Client: My target is a winged helix DNA-binding domain-containing protein from Actinomycetes.

Target sequence: MVEVRGWTSPDAWILASITTSRRGSTLSRVIGTADAFNHGIPSRDQLASSFGALIDAGLVDVTDGRFRLTRNGKRIRKTWRGGAFEWGQVLPRLEPIPRSSREYPLTSEEWQRAYDEYYPPERRSR

Starting antibody Fv: VH: QVQLVQSGAEVKKPGSSVKVSCKASGGGFSKYAIGWVRQAPGQGLEWMGVIILIFEIIDYPQRFQGRVTITADESTATAYMELRSLRSDDTAVYYCAREEEGPYYSSRFGYWGQGTLVTVSS VL: DIQMTQSPSSLSASVGDRVTITCRASDMINNYLNWYQHKPGEAPKLLIYSASNLQTGVPSRFSGSGSGTDFTLTINNLQPEDFATYYCQQGLTLVFSFGGGTKVEIK

Folding the sequences together gives this model.
């Protein structure tokens, strides 16, 4: 058994920040949802690490710039109907699944564009 | 300018339901959290739930799970709160509120509706 | 859900007084703590956000301090318009919660 570091709370946070809808989430929507759940902006490095491991585990697919939960990803992320979602509950569900160290190829420029899209002029304070 | 305008006062019987509306102005409706708060006579403020359309987030305190449904219609910029199986202790003023603009998602509510009195009596 | 405990539940004070209201969270909420003022017949008004930041248009006689689980709202030089009920609210989780309130009454 390789114990490379196993899954972490940031991994659970990133998985939970992907919509369950079939449309998937743009990177900007993942960033915004992550901020809403945990009051923080995931770094480029964190996103690259978490997405890489989640894709290798068969929990996330990426097409046309959108991150989508697979069937297994939805089972791990599962949400309470009509109520609260606590993203911290995702971590125990990840633990039985092997975690790779593969990184998703995410450039600083791609990250910056997604961040700038999340933070549009209408969200600025005066 | 941001304004939240709520539907008018209602008188309801126990066992029925009520749906309060909250029409928002000022643009960006889907991008901001809309929350619902109530205050019963002689009691404090009580959160009932929140919706953020762009992130597909709807969330409720445990005590309201199963009784409250919060929805929104982006085309009319209107949020709704429905409370079912009404009891006399649901008599309260119900407020909607919208989060402040900011550099990041804010968890603070600076814009408030005028309040809607819901009276539940036999 | 995170519980917020305010004290005192009420207090009596005179114009010009300094009043202090405390709020304690059941779990660590860092600085995600807001303060509201609520007067009968009006909607609540945001005073302080992120524990210590003064909302635009709020007089500087209001101040907030604290972090983690213990927070304080201070009103210096109490004015007639400050007699109201004050609520803390945690903003860490999307299941927000209010303290029980502190009613500030004229002595």
């Amino acid at each position: 058994m390789v114990e490379v570091r196993g899954w972490t709370s940031p991994d659970a946070w990133i998985l939970a920040s992907i919509t369950t809808s079939r449309r998937g989430s743009t990177l900007s929507r993942v960033i915004g949802t992550a901020d809403a759940f945990n009051h923080g902006i995931p770094s480029r490095d964190q996103l690259a690490s978490s997405f890489g491991a989640l894709i290798d585990a068969g929990l996330v697919d990426v097409t046309d710039g959108r991150f989508r939960l697979t069937r297994n990803g939805k089972r791990i992320r599962k949400t309470w109907r009509g109520g609260a979602f606590e993203w911290g509950q995702v971590l125990p569900r990840l633990e039985p699944i092997p975690r790779s160290s593969r990184e998703y190829p995410l450039t600083s420029e791609e990250w910056q564009r997604a961040y700038d899209e999340y933070y549009p002029p209408e969200r600025r304070s005066r | 300018q941001v304004q939240l305008v709520q539907s008018g006062a209602e008188v309801k019987k126990p066992g029925s339901s009520v749906k309060v509306s909250c029409k928002a102005s000022g643009g960006g409706f889907s991008k901001y959290a809309i929350g619902w708060v109530r205050q019963a006579p002689g009691q404090g403020l009580e959160w009932m739930g929140v919706i953020i359309l762009i992130f597909e987030i709807i969330d409720y305190p445990q005590r309201f799970q199963g009784r409250v449904t919060i929805t929104a219609d982006e085309s009319t910029a209107t949020a709704y709160m429905e409370l079912r199986s009404l009891r006399s202790d649901d008599t309260a003023v119900y407020y909607c509120a919208r989060e402040e603009e900011g550099p990041y998602y804010s968890s603070r509510f600076g814009y408030w509706g005028q309040g809607t009195l819901v009276t539940v009596s036999s | 859900d995170i519980q917020m405990t305010q004290s005192p539940s009420s207090l009596s004070a005179s114009v010009g007084d300094r009043v202090t209201i405390t709020c304690r969270a059941s779990d660590m909420i860092n600085n995600y703590l807001n303060w509201y003022q609520h007067k009968p017949g009006e909607a609540p008004k945001l005073l302080i956000y992120s524990a210590s930041n003064l909302q635009t248009g709020v007089p500087s006689r209001f101040s907030g301090s604290g972090s983690g689980t213990d927070f304080t709202l201070t009103i210096n030089n109490l004015q007639p318009e400050d007699f109201a009920t004050y609520y803390c609210q945690q903003g860490l989780t999307l299941v927000f919660s209010f303290g029980g309130g502190t009613k500030v009454e004229i002595k």

How does it sit?

Consultant: All structures and binding effects here are computed, not measured. H: and L: mark the antibody's heavy and light chains, each numbered sequentially; target residues have no prefix.

In CDR-H2, H:I54 rests on R29, H:F55 on G32, T33 and Y118, and H:I57 on F37, while H:E56 hydrogen-bonds to T19. CDR-H1 reaches E122 and R123. CDR-H3 meets D35, A36, H39, I41, Y119 and R123. The light chain touches F37 and surrounds H39 with L:Y32 and the backbones of L:G91 and L:L92.

Client: What happens with H:F55N and L:G91L?

Consultant: The variant ranks worse than the start. Asparagine replaces the ring lying on G32 and T33, and leucine adds bulk where the CDR-L3 backbone bonds to H39. Either could disturb the fit, but the variant has no reliable pose to inspect.

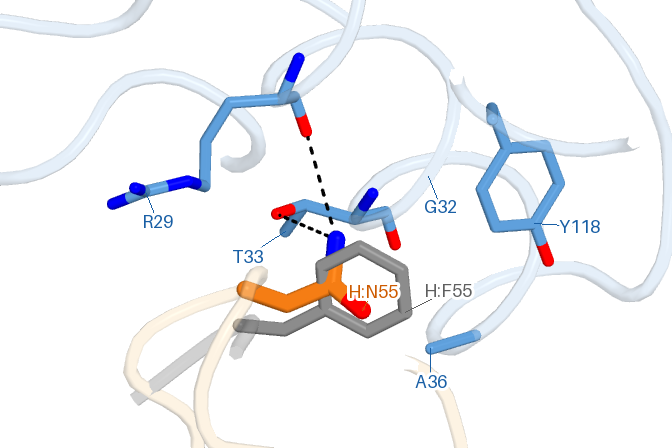
H:F55N near G32, T33 and Y118, with the old side chain gray, the new one orange and target residues blue. These views use one predicted model apiece and draw its polar contacts as dashes; the text counts only contacts that most of the models share.

Client: And H:Y104W?

Consultant: It is predicted to weaken binding. The CDR-H3 tyrosine leans on I41. Tryptophan's broader ring may fit poorly there, though its placement is uncertain.

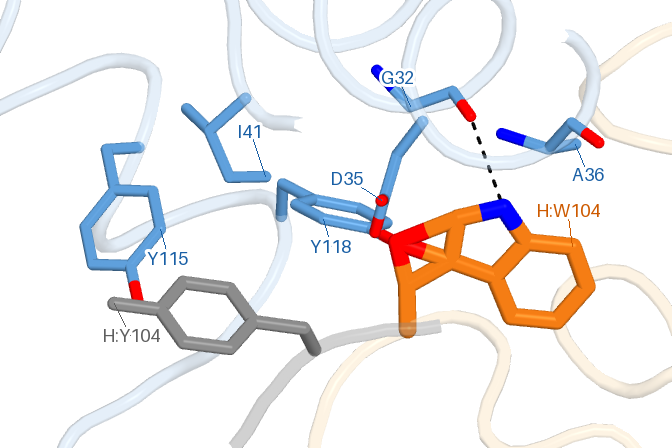
H:Y104W with D35, I41 and Y118.

Client: What about H:I57M with H:Y105Q?

Consultant: That is a large predicted loss. H:I57 offers F37 a branched hydrophobic surface, and H:Y105 covers D35, A36 and H39. Both replacements are more flexible and may pack less snugly, but no trustworthy pose shows this.

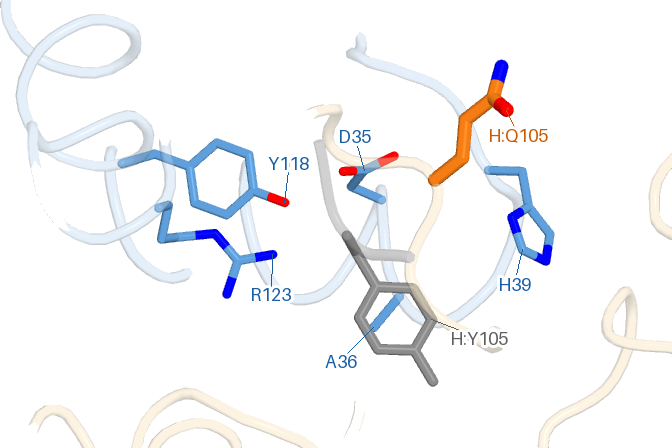
H:Y105Q overlaid on the earlier design's pose, near D35, A36 and H39.

Client: How do H:E99T and H:P103G fare?

Consultant: Together they are predicted to be deleterious. In CDR-H3, threonine cannot keep glutamate's salt bridge to R123, and glycine lacks the proline ring that meets Y119. The new contacts are unresolved, and neither mutation can be singled out.

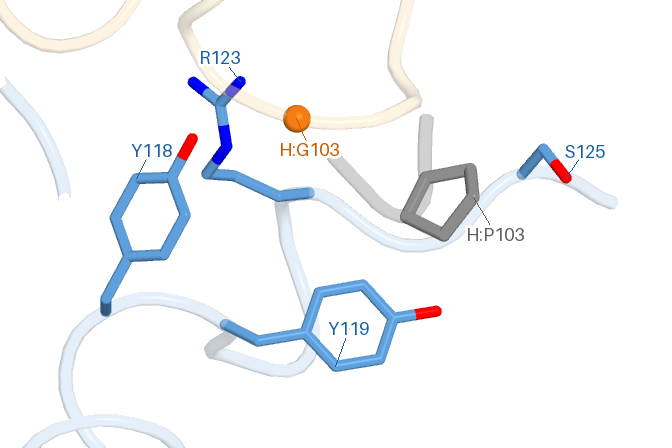
H:P103G overlaid on the earlier design's pose, near Y119 and R123.

Client: And H:K31E with H:F55W?

Consultant: The pair ranks far worse. H:K31 in CDR-H1 forms a salt bridge with E122, which glutamate would repel, and tryptophan may crowd G32 and T33. Both are inferences, since the model cannot place this variant with confidence.

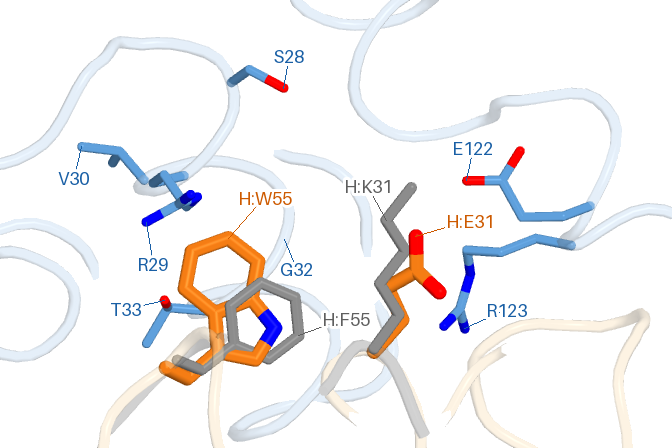
H:K31E and H:F55W overlaid on the earlier design's pose, near G32, T33, E122 and R123.

Client: What do H:F55S and L:G91P do?

Consultant: They are predicted to be very harmful. Serine is too small to cover the phenylalanine's patch, and proline constrains the backbone that bonds to H39. No dependable pose emerges to separate these possibilities.

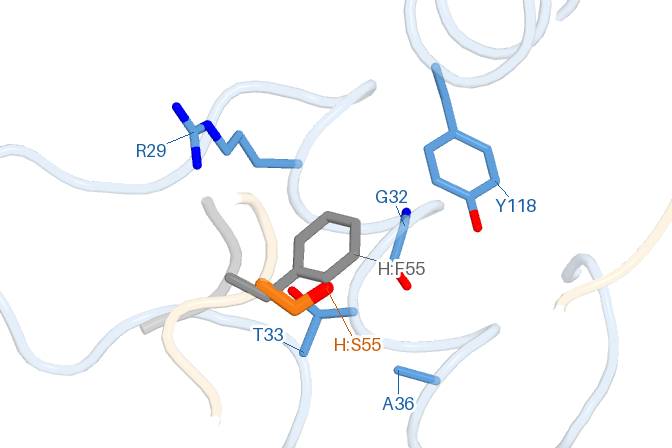
H:F55S with G32, T33 and Y118.

Client: How about H:I58S with L:Y32T?

Consultant: Predicted binding weakens sharply. H:I58 has no persistent target contact, though it might support CDR-H2. In CDR-L1, threonine removes the aromatic ring lying against H39. The resulting arrangement is uncertain.

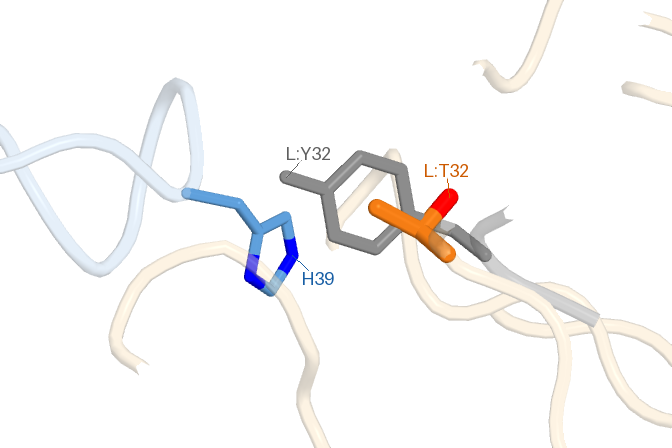
L:Y32T beside H39.

Client: And H:F55Y, H:S107E and L:V95S together?

Consultant: This variant ranks far worse, leaving the start as the best design so far. It adds a hydroxyl to the ring on G32 and T33, a charge where CDR-H3 grazes H39, and polarity where CDR-L3 brushes A84. With no settled pose, the cause is unclear.

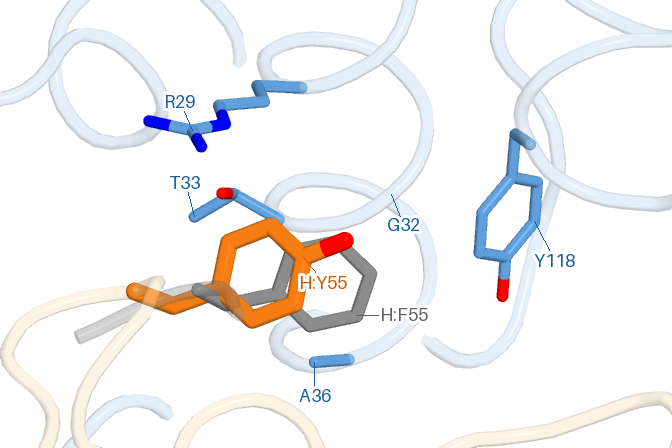
H:F55Y with R29, G32, T33 and Y118.

Client: What about H:Y32F with H:Y104R?

Consultant: The pair is predicted to be beneficial and becomes the best design so far. H:R104 keeps the I41 contact, adds Y119 and forms a salt bridge with D35. A long, positive side chain plausibly suits this acid flanked by hydrophobic groups better than a ring does.

Meanwhile, H:F32 gives up the tyrosine's hydrogen bond to the E122 backbone and its contact with R123, and H:Y105 loses its backbone bond to D35. The salt bridge is a tempting explanation, but neither mutation is tested alone.

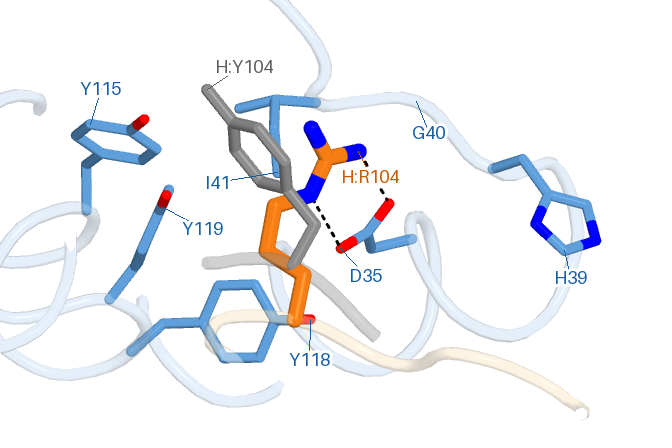
H:Y104R with D35, I41 and Y119.

Client: Building on that, how do H:E56D, H:P103S and L:L94I perform?

Consultant: They bring a predicted gain, and all are carried forward. The shorter H:D56 keeps the hydrogen bond to T19 and now also sits against it. H:S103 meets Y119 as proline does. L:I94 in CDR-L3 retains F37 and adds A36. Closer packing may account for the gain, though it belongs to the set.

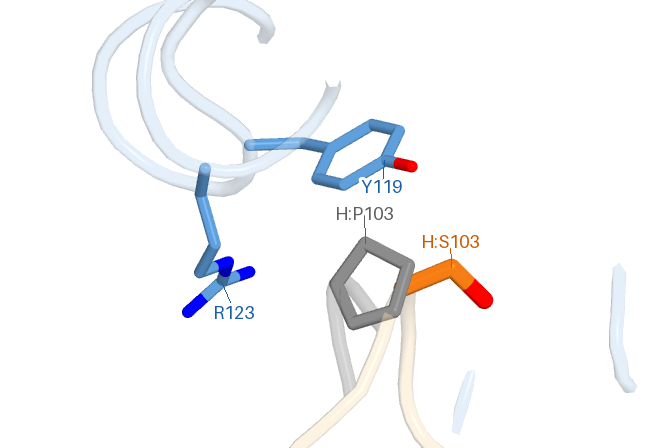
H:P103S near Y119 and R123.

Client: What does H:F55Y do alone on this design?

Consultant: It is predicted to strengthen binding, and is kept. The phenylalanine here touches G32, T33, A36 and Y118; tyrosine holds G32 and T33 but trades the others for R29. A ring probably suits the flat helix surface at glycine, with the polar tip tolerated near arginine. The earlier loss involving H:F55Y may therefore reflect its companion mutations or the different background.

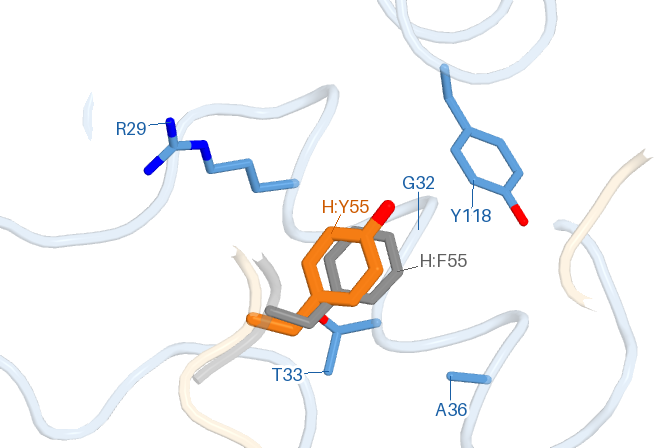
H:F55Y with R29, G32, T33, A36 and Y118.

Client: And H:G102N with H:S103G?

Consultant: This ranks better and becomes the best design so far. Both positions make only glancing contacts: H:102 shifts from R123 to Y119, while H:103 adds Y118 and P120 to those two. The clearer change is at H:E101, which now lies against R123 and forms a salt bridge with it. Moving the flexible glycine along may let CDR-H3 reshape.

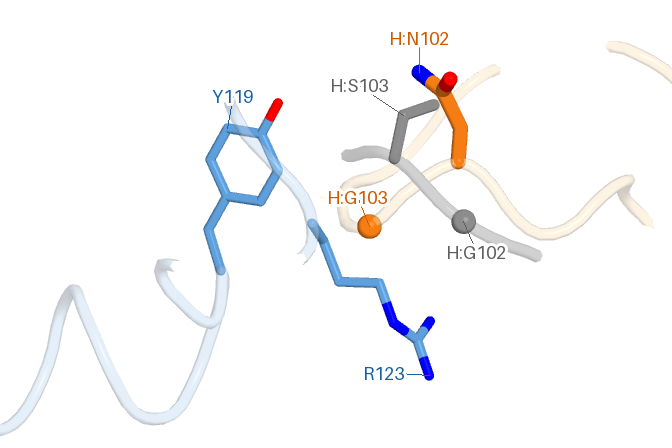
H:G102N and H:S103G near Y119 and R123.

Client: How about H:D59N with H:N102E?

Consultant: They are predicted to be strongly deleterious, so neither is kept. In CDR-H2, H:N59 preserves aspartate's hydrogen bond to the F85 backbone, perhaps more weakly without the charge, but loses A84. H:E102 only skims R123 instead of Y119, with no salt bridge. Packing of H:E101 on R123 and of L:I94 on A36 also disappears, suggesting a wider loosening.

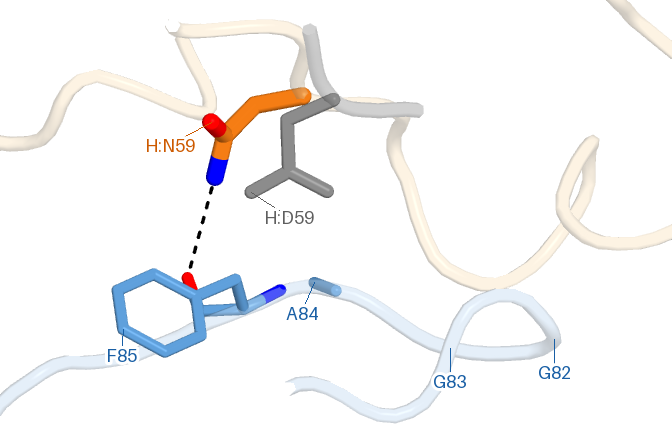
H:D59N with G83, A84 and F85.

Client: And H:Y105D?

Consultant: It is predicted to be harmful and is dropped. The tyrosine covers D35, A36 and H39, and its backbone bonds to Y118. Aspartate merely grazes H39, and its charge is probably unwelcome near D35. R123 also changes partners, leaving H:E101 for a salt bridge with H:E99 and hydrogen bonds with the H:G103 backbone, which apparently do not compensate.

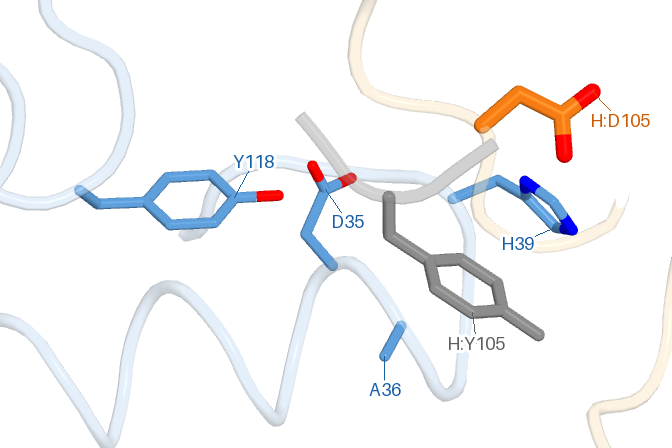
H:Y105D with D35, A36, H39 and Y118.

Client: Which design is best overall?

Consultant: The one carrying H:Y32F, H:F55Y, H:E56D, H:G102N, H:P103G, H:Y104R and L:L94I. It ranks far better than the start, and its interface is predicted with confidence.

Final sequence: VH: QVQLVQSGAEVKKPGSSVKVSCKASGGGFSKFAIGWVRQAPGQGLEWMGVIILIYDIIDYPQRFQGRVTITADESTATAYMELRSLRSDDTAVYYCAREEENGRYSSRFGYWGQGTLVTVSS VL: DIQMTQSPSSLSASVGDRVTITCRASDMINNYLNWYQHKPGEAPKLLIYSASNLQTGVPSRFSGSGSGTDFTLTINNLQPEDFATYYCQQGLTIVFSFGGGTKVEIK

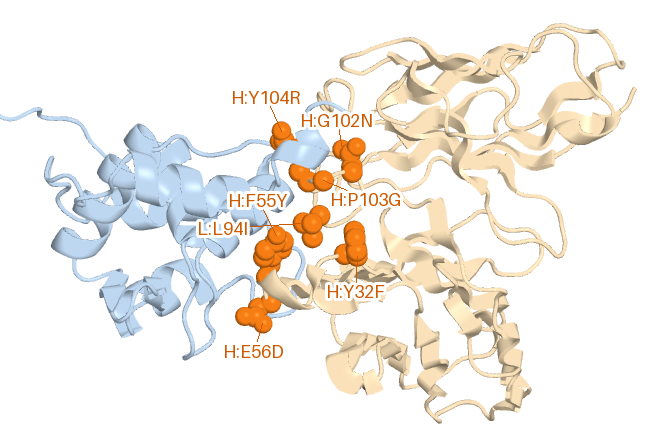
The final complex, with the target pale blue, the binder pale orange and side chains differing from the start as orange spheres.

Client: What does this target want from a binder?

Consultant: The predictions favor covering the helix from R29 to F37 with rings and branched hydrophobic side chains: H:I54, H:Y55, H:I57, H:Y105 and L:I94. The clearest evidence is for tyrosine at H:55 and H:105, where single mutations isolate the effect.

Around that surface, the favored design pairs H:R104 with D35 and H:E101 with R123, and uses short acids at H:56 and H:59 to bond to T19 and the F85 backbone. It holds H39 with L:Y32 and the CDR-L3 backbone, keeping glycine at L:91. These preferences are less certain, resting on combined mutations or modelled contacts.

The predictions argue against tryptophan at H:104 and aspartate at H:105. More tentatively, they discourage small polar residues at H:55 or L:32, leucine or proline at L:91, and combining a neutral H:59 with an acidic H:102.